Client: My target is a bacterial helix-hairpin-helix domain-containing protein, possibly just one domain of it. Where does my antibody Fv sit on it?

Target: MPFSTTERQALLSLKGVGPKVIERLEQLGFHSLADLKNSTVDDITQQAASMVGSTCWKNSPQAKAAIANVLALASTLSLR

Starting Fv: VH: QVQLQESGPGLVKPSQTLSLTCSFSGFSLTTWYLAVGWIRQPSGKGLEWLAYITRDGTTRYNPSLKSRLTISKDTSKNQVSLKITSVTAADTAVYFCARIAHASFDYWGQGTLVTVSS VL: DIQMTQSTSSLSASVGDRVTITCRASQRISKSVAWYQQKPGKAVKLLIYYASVLQSGVPSRFSGSGSGTDYTLTISSLQQEDFATYFCQQAPNYSITFGQGTKLEIK

Predicted complex (target, then binder):
């Protein structure tokens, strides 16, 4: 299932987060910001690297920064 | 450009209610992942969080002060207000409002000094 | 409620030095940790959010790290404009607390 329209719009507003980053998260089984609340950058970039069969996601500063921004947005849920 | 500005009375007598207003521009409190909060700093001391309010109207308060605090918003005016009842000299501080994004205060006002004195 | 402790209240260093400021939580917390810079007469400035993400417009010499109870702010090569007071902040579960602050003085 894809992210909701509301959450997708928020994700697209983040630096380094485009449709491909969102698609990767959906392929990994993340469908909402709540699904991300216990994840780490290392866990997600490692999973993405394993799924693609390449270390690019694990080793990319740009990918790590994009995922950190996603997790920072998800942390907003803790304020509700 | 995001800007926030505090306004307050400057001087308040003990036992009265302190009322503060945060006026902001460059964003609207209609975005679900944003909030506005209040922080104070007594002279020469650290920062103390007071309260925040979200787009959806969820309010949260510093537990040590909760019984004396009320935060509210006027979304159409881009304003957030804070009231502190029963003030004492311990409430003398610079009061800041700030926008919250990703659980952090990403833009702050310059602060307004409130002195509680008889 | 979660206490954030900055055990060093003031720190002196020279331009060009690598400076590390530490913040310790009273229990394990999420990475919703931020670092702020406060200078007299200036608005407080967010430097780092989510423990390690650099805020837009902040120089790359600033970095953050940490997990669990221990979080750090690092300035890799101290500049004259970096003298200020630095605060950490956490925000798990509806509560927000700040460390006591560390005043950085440049020799």
């Amino acid at each position: 299932m894809p992210f909701s329209t509301t959450e997708r719009q928020a994700l697209l507003s983040l630096k380094g987060v485009g449709p491909k980053v969102i698609e990767r998260l959906e392929q990994l089984g993340f469908h909402s910001l709540a699904d991300l609340k216990n994840s780490t950058v290392d866990d997600i970039t490692q999973q993405a690297a394993s799924m693609v069969g390449s270390t690019c996601w694990k080793n990319s500063p740009q990918a790590k920064a994009a995922i950190a921004n996603v997790l920072a947005l998800a942390s907003t849920l803790s304020l509700r | 450009q995001v800007q926030l500005q505090e306004s307050g009375p400057g001087l308040v007598k003990p036992s009265q209610t302190l009322s503060l207003t945060c006026s902001f521009s460059g964003f609207s409190l209609t975005t679900w992942y944003l909030a506005v909060g209040w922080i104070r700093q007594p002279s020469g001391k650290g920062l103390e969080w007071l309260a925040y309010i979200t787009r959806d109207g969820t309010t949260r308060y510093n537990p040590s002060l909760k019984s004396r605090l009320t935060i509210s918003k006027d979304t159409s005016k881009n304003q957030v207000s804070l009231k502190i009842t029963s003030v004492t000299a311990a409430d003398t501080a610079v009061y800041f409002c700030a926008r919250i994004a990703h659980a952090s205060f990403d833009y702050w006002g310059q602060g307004t000094l409130v002195t509680v004195s008889s | 409620d979660i206490q954030m402790t900055q055990s060093t209240s003031s720190l002196s260093a020279s331009v060009g030095d690598r400076v590390t400021i530490t913040c310790r939580a009273s229990q394990r917390i999420s990475k919703s940790v931020a670092w702020y810079q406060q200078k007299p007469g200036k608005a407080v400035k967010l430097l780092i959010y989510y423990a390690s993400v650099l805020q837009s417009g902040v120089p790359s010499r600033f970095s953050g790290s940490g997990s669990g109870t221990d979080y750090t702010l690092t300035i890799s090569s101290l500049q004259q404009e970096d003298f200020a007071t630095y605060f950490c902040q956490q925000a798990p579960n509806y509560s927000i607390t700040f460390g006591q602050g560390t005043k950085l003085e440049i020799k």

Consultant: It covers a mostly helical site, formed by an early stretch of the target and its last helix, out to the terminal arginine. All structures and binding effects here are computed rather than measured, and may be mistaken. Numbering runs sequentially along each chain. Each variant is built on and compared with the best design so far, the reference.

Client: What does heavy-chain A103W do?

Consultant: A103, in CDR-H3, only grazes target S75, T76 and L79. With tryptophan, computed binding goes down sharply. No reliable pose emerges, but such a large ring probably lacks room against the helix.

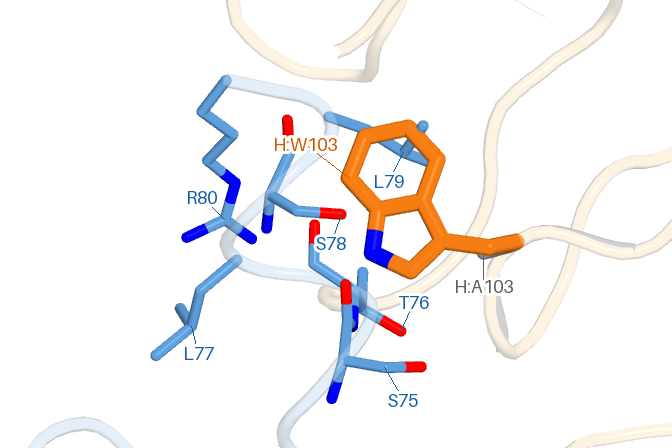
Heavy-chain A103W laid onto the earlier pose beside target S75 through R80, with the old side chain gray, the new one orange and target residues blue. The close-ups each come from a single predicted structure, whose polar contacts are dashed; the description keeps to bonds found in a majority of the models.

Client: And heavy-chain Y33G?

Consultant: Y33, in CDR-H1, rests against target A10 and L73. The swap is predicted to be very harmful. The resulting pose is uncertain; glycine presumably leaves a gap where the ring bridged two helices.

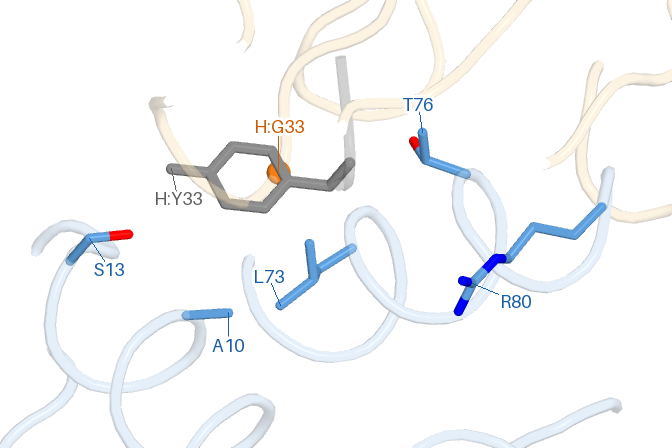
Heavy-chain Y33G near target A10, L73 and T76.

Client: What about heavy-chain R55D?

Consultant: R55, in CDR-H2, has no lasting contact with the target. Computed binding goes up greatly, and this variant becomes the reference. D55 forms a salt bridge with target R80, and heavy-chain T54 now leans on that arginine too. Replacing a positive charge with a negative one beside R80 likely explains the gain.

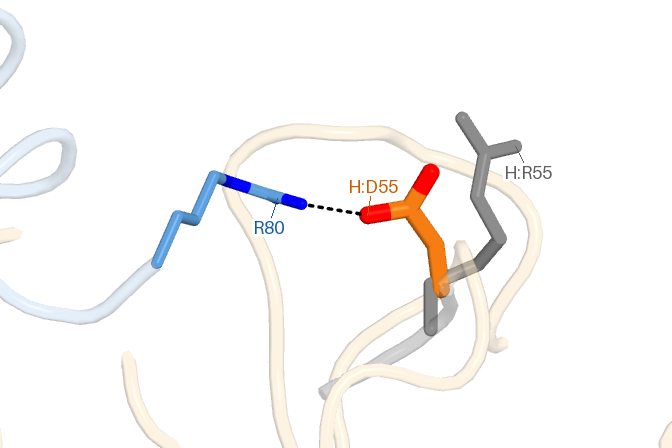
Heavy-chain R55D with target R80.

Client: How does light-chain Y94M fare?

Consultant: Y94, in CDR-L3, lies against target S78, L79 and R80, hydrogen bonding to the backbones of S78 and R80. The swap is predicted to be harmless, without a gain, so the reference stays. Methionine keeps no steady contact, and heavy-chain T54 leaves R80. Those contacts apparently contribute little.

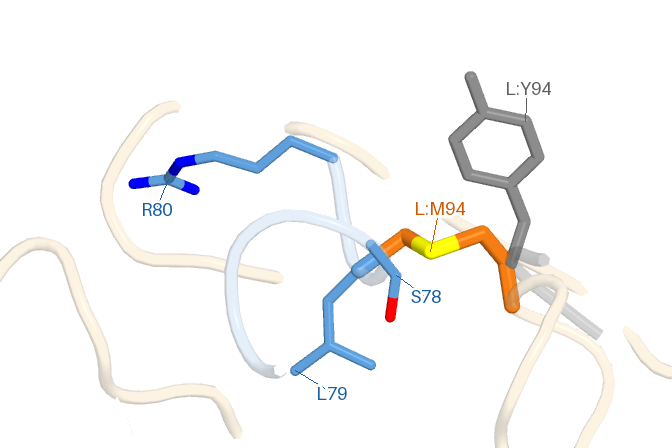
Light-chain Y94M with target S78, L79 and R80.

Client: What happens with heavy-chain H102L?

Consultant: H102, in CDR-H3, touches target A72. Leucine is predicted to be helpful and joins D55 in the reference. It keeps A72 and also reaches target L14 and L73, although heavy-chain T54 loses its R80 contact. This nonpolar patch probably suits leucine better than a polar ring.

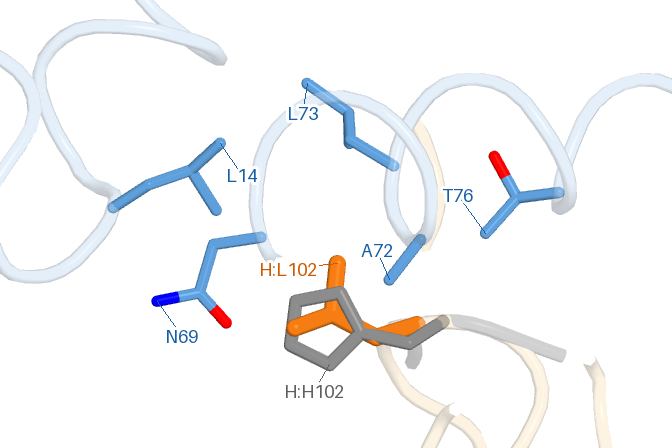
Heavy-chain H102L among target L14, A72 and L73.

Client: And heavy-chain L102V?

Consultant: L102 sits against target L14, A72 and L73. Computed binding goes down steeply with valine, which retains only A72. It is one carbon shorter and seems unable to span the patch, so being nonpolar is evidently not enough.

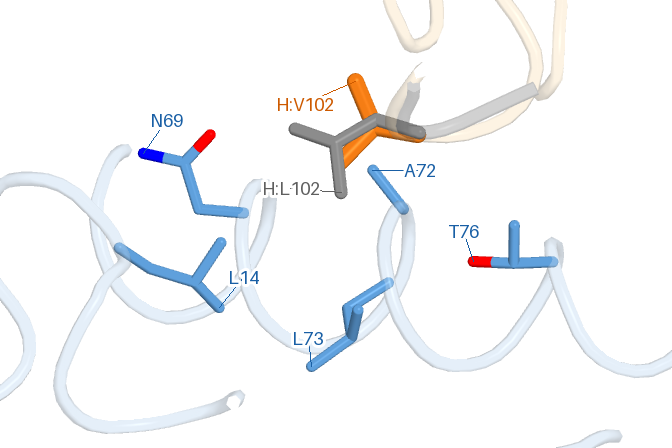
Heavy-chain L102V among target L14, A72 and L73.

Client: What about heavy-chain Y52P?

Consultant: Y52, in CDR-H2, presses on target L79 and hydrogen bonds to its backbone. Proline is predicted to be very harmful. It holds no stable target contact, and the backbone bond between light-chain Y94 and target S78 also goes. Losing both holds on L79 is the likely cause, and proline may distort the local backbone as well.

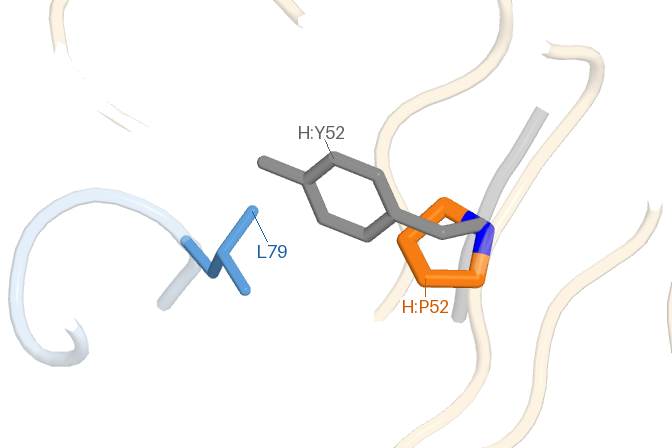
Heavy-chain Y52P beside target L79.

Client: How about light-chain Y50L?

Consultant: Y50, in CDR-L2, covers target A68, L71 and A72. Computed binding goes down a long way. There is no dependable pose to inspect, but a broad, flat ring may cover this helix face in a way leucine cannot.

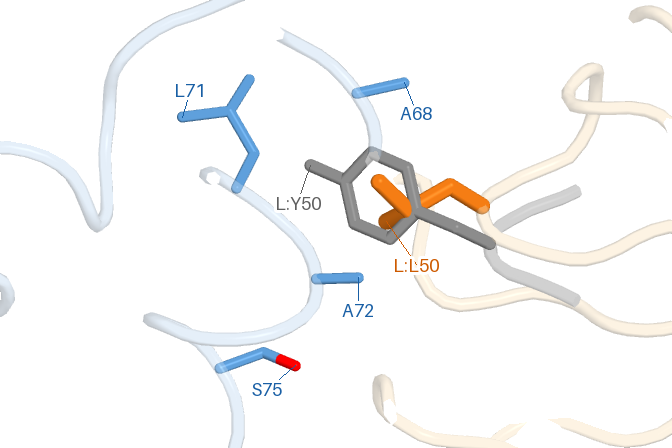
Light-chain Y50L with target A68, L71, A72 and S75.

Client: What does heavy-chain L102W do?

Consultant: The reference leucine contacts target L14, A72 and L73. This swap is predicted to be harmful. Tryptophan reaches the same residues, and heavy-chain Y33 adds a contact with target T76, so the contacts alone don't explain the drop. The bulkier ring may simply fit less comfortably.

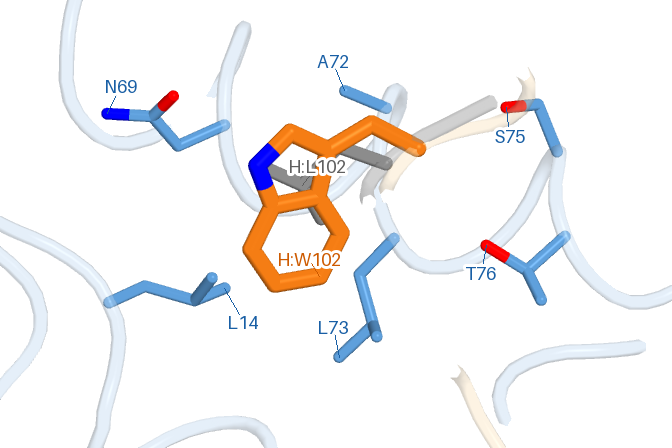
Heavy-chain L102W near target L14, A72, L73 and T76.

Client: And light-chain N93S?

Consultant: N93, in CDR-L3, just brushes target S78. Computed binding is about level, and the reference keeps asparagine. Serine brushes S78 too, while light-chain Y94 lets go of target S78 and L79. This edge of the interface appears tolerant.

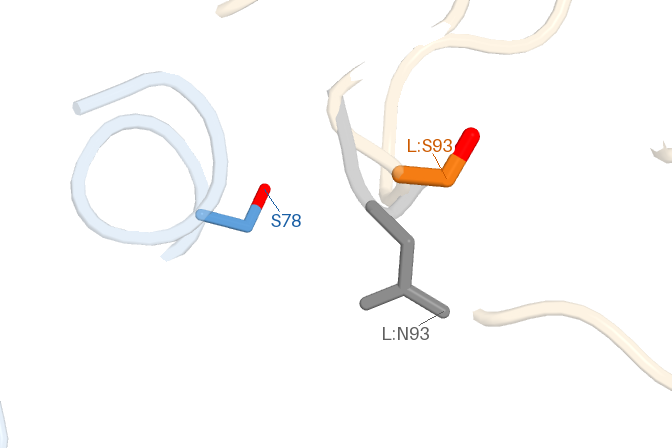
Light-chain N93S beside target S78.

Client: What happens with light-chain Y94D?

Consultant: In this reference, Y94 touches target S78, L79 and R80 and shares a backbone hydrogen bond with S78. Aspartate is predicted to be harmless, but brings no gain and isn't kept. It makes no persistent contact. As with methionine, the result suggests that a residue can touch plenty of target and still be dispensable.

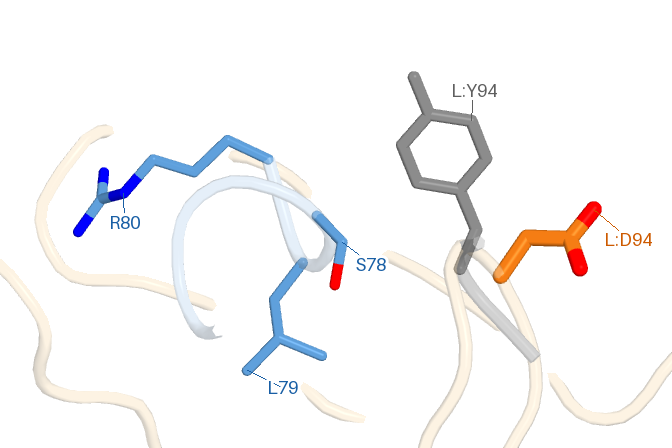
Light-chain Y94D with target S78, L79 and R80.

Client: How does heavy-chain Y52W fare?

Consultant: Y52 holds target L79 through both packing and a hydrogen bond to its backbone. Computed binding goes down. Tryptophan keeps the packing but loses the bond, while light-chain Y94 loses its bond to target S78 and its contact with R80. Together with proline's larger drop, this suggests that tyrosine's ring and hydroxyl both matter.

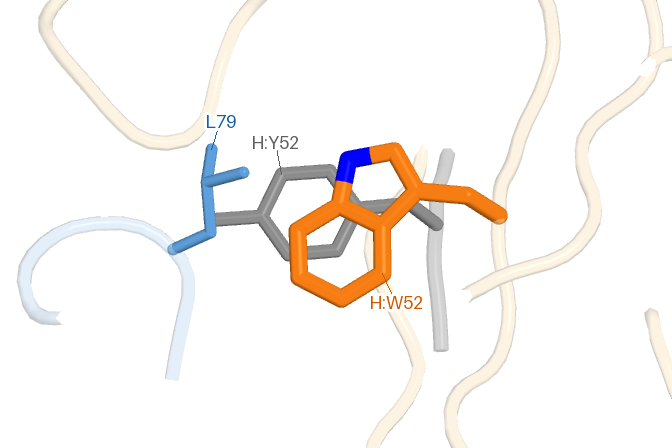
Heavy-chain Y52W beside target L79.

Client: What about heavy-chain Y33K?

Consultant: Y33 spans target A10 and L73. Lysine is predicted to be very harmful. It lies against target A34 and R80 instead, bringing two positive charges close. Heavy-chain D56 gains contact with R80, and light-chain Y94 loses its bond to target S78. As with glycine, leaving the nonpolar patch is the likely cost, here perhaps compounded by repulsion.

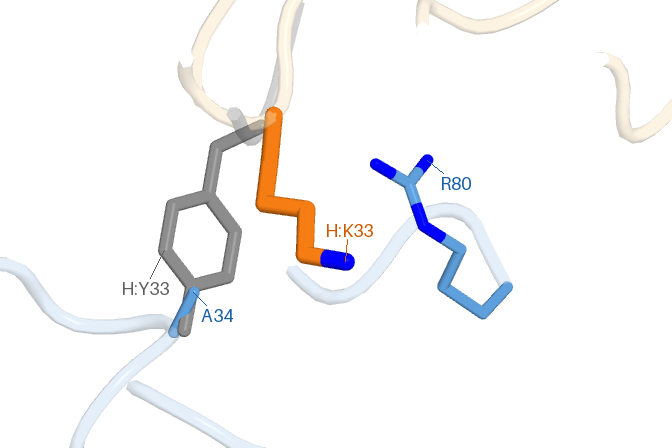
Heavy-chain Y33K with target A34 and R80, the old binder laid onto the new pose.

Client: And light-chain Y49S?

Consultant: Y49, a framework residue, hydrogen bonds to target N69 and rests on A72. With serine, computed binding goes down heavily. Both contacts disappear, probably because serine's hydroxyl sits on too short a side chain to reach the helix.

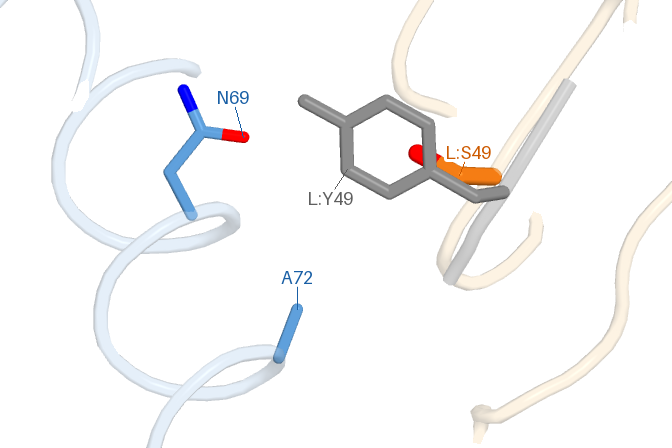
Light-chain Y49S with target N69 and A72.

Client: What does light-chain S32T do?

Consultant: S32, in CDR-L1, hydrogen bonds to target S75. Computed binding is essentially unchanged, so serine stays. Threonine only skims S75, light-chain Y49 gains packing against target N69, and light-chain Y94 releases target S78 and L79. These shifts may be minor or may offset one another.

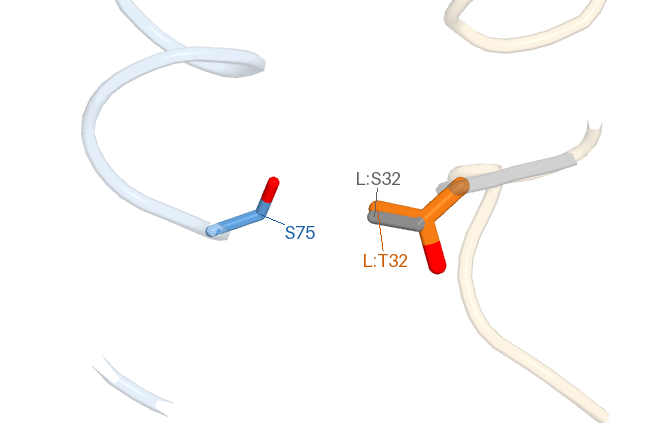
Light-chain S32T beside target S75.

Client: How about heavy-chain W32P?

Consultant: W32, in CDR-H1, lies against target T6 and R80 in the reference. The swap is predicted to be helpful and is carried forward. Proline keeps only T6, and light-chain Y94 loses its hold on target S78 and L79. The contacts don't account for the gain; possibly proline steadies the loop that presents heavy-chain Y33.

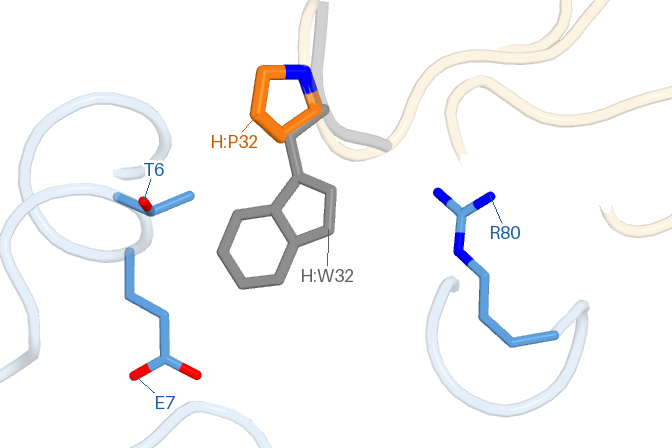
Heavy-chain W32P with target T6, E7 and R80.

Client: Which design comes out best overall?

Consultant: The one with heavy-chain W32P/R55D/H102L and an unchanged light chain. Its predicted binding is far better than the starting design's, and its interface is modelled with confidence.

Its sequence: VH: QVQLQESGPGLVKPSQTLSLTCSFSGFSLTTPYLAVGWIRQPSGKGLEWLAYITDDGTTRYNPSLKSRLTISKDTSKNQVSLKITSVTAADTAVYFCARIALASFDYWGQGTLVTVSS VL: DIQMTQSTSSLSASVGDRVTITCRASQRISKSVAWYQQKPGKAVKLLIYYASVLQSGVPSRFSGSGSGTDYTLTISSLQQEDFATYFCQQAPNYSITFGQGTKLEIK

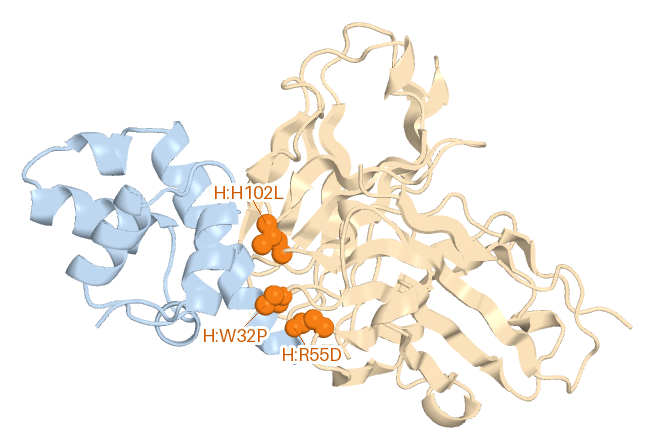
The whole final complex, with the target pale blue, the binder pale orange and the side chains of heavy-chain W32P/R55D/H102L as orange spheres.

Client: So what does this target want from a binder?

Consultant: The predictions favor close nonpolar cover of target A10, L14, A72 and L73. That means tyrosine at heavy-chain 33 and leucine at heavy-chain 102, where valine seems too short, tryptophan too bulky and histidine too polar. They also favor light-chain Y49 and Y50 along the helix face from target A68 to A72.

At the target's end, they favor a negative charge at heavy-chain 55 to pair with R80, which heavy-chain T54, T58 and R60 also contact in the final model. Tyrosine is preferred at heavy-chain 52, where it both packs against target L79 and bonds to its backbone. Proline is favored over tryptophan at heavy-chain 32, for unclear reasons.

The predictions argue against a large ring at heavy-chain 103, positive side chains at heavy-chain 33 or 55, and giving up the tyrosines at heavy-chain 33 and 52 or light-chain 49 and 50. Light-chain 32, 93 and 94 tolerate the swaps tried, with little change in computed binding.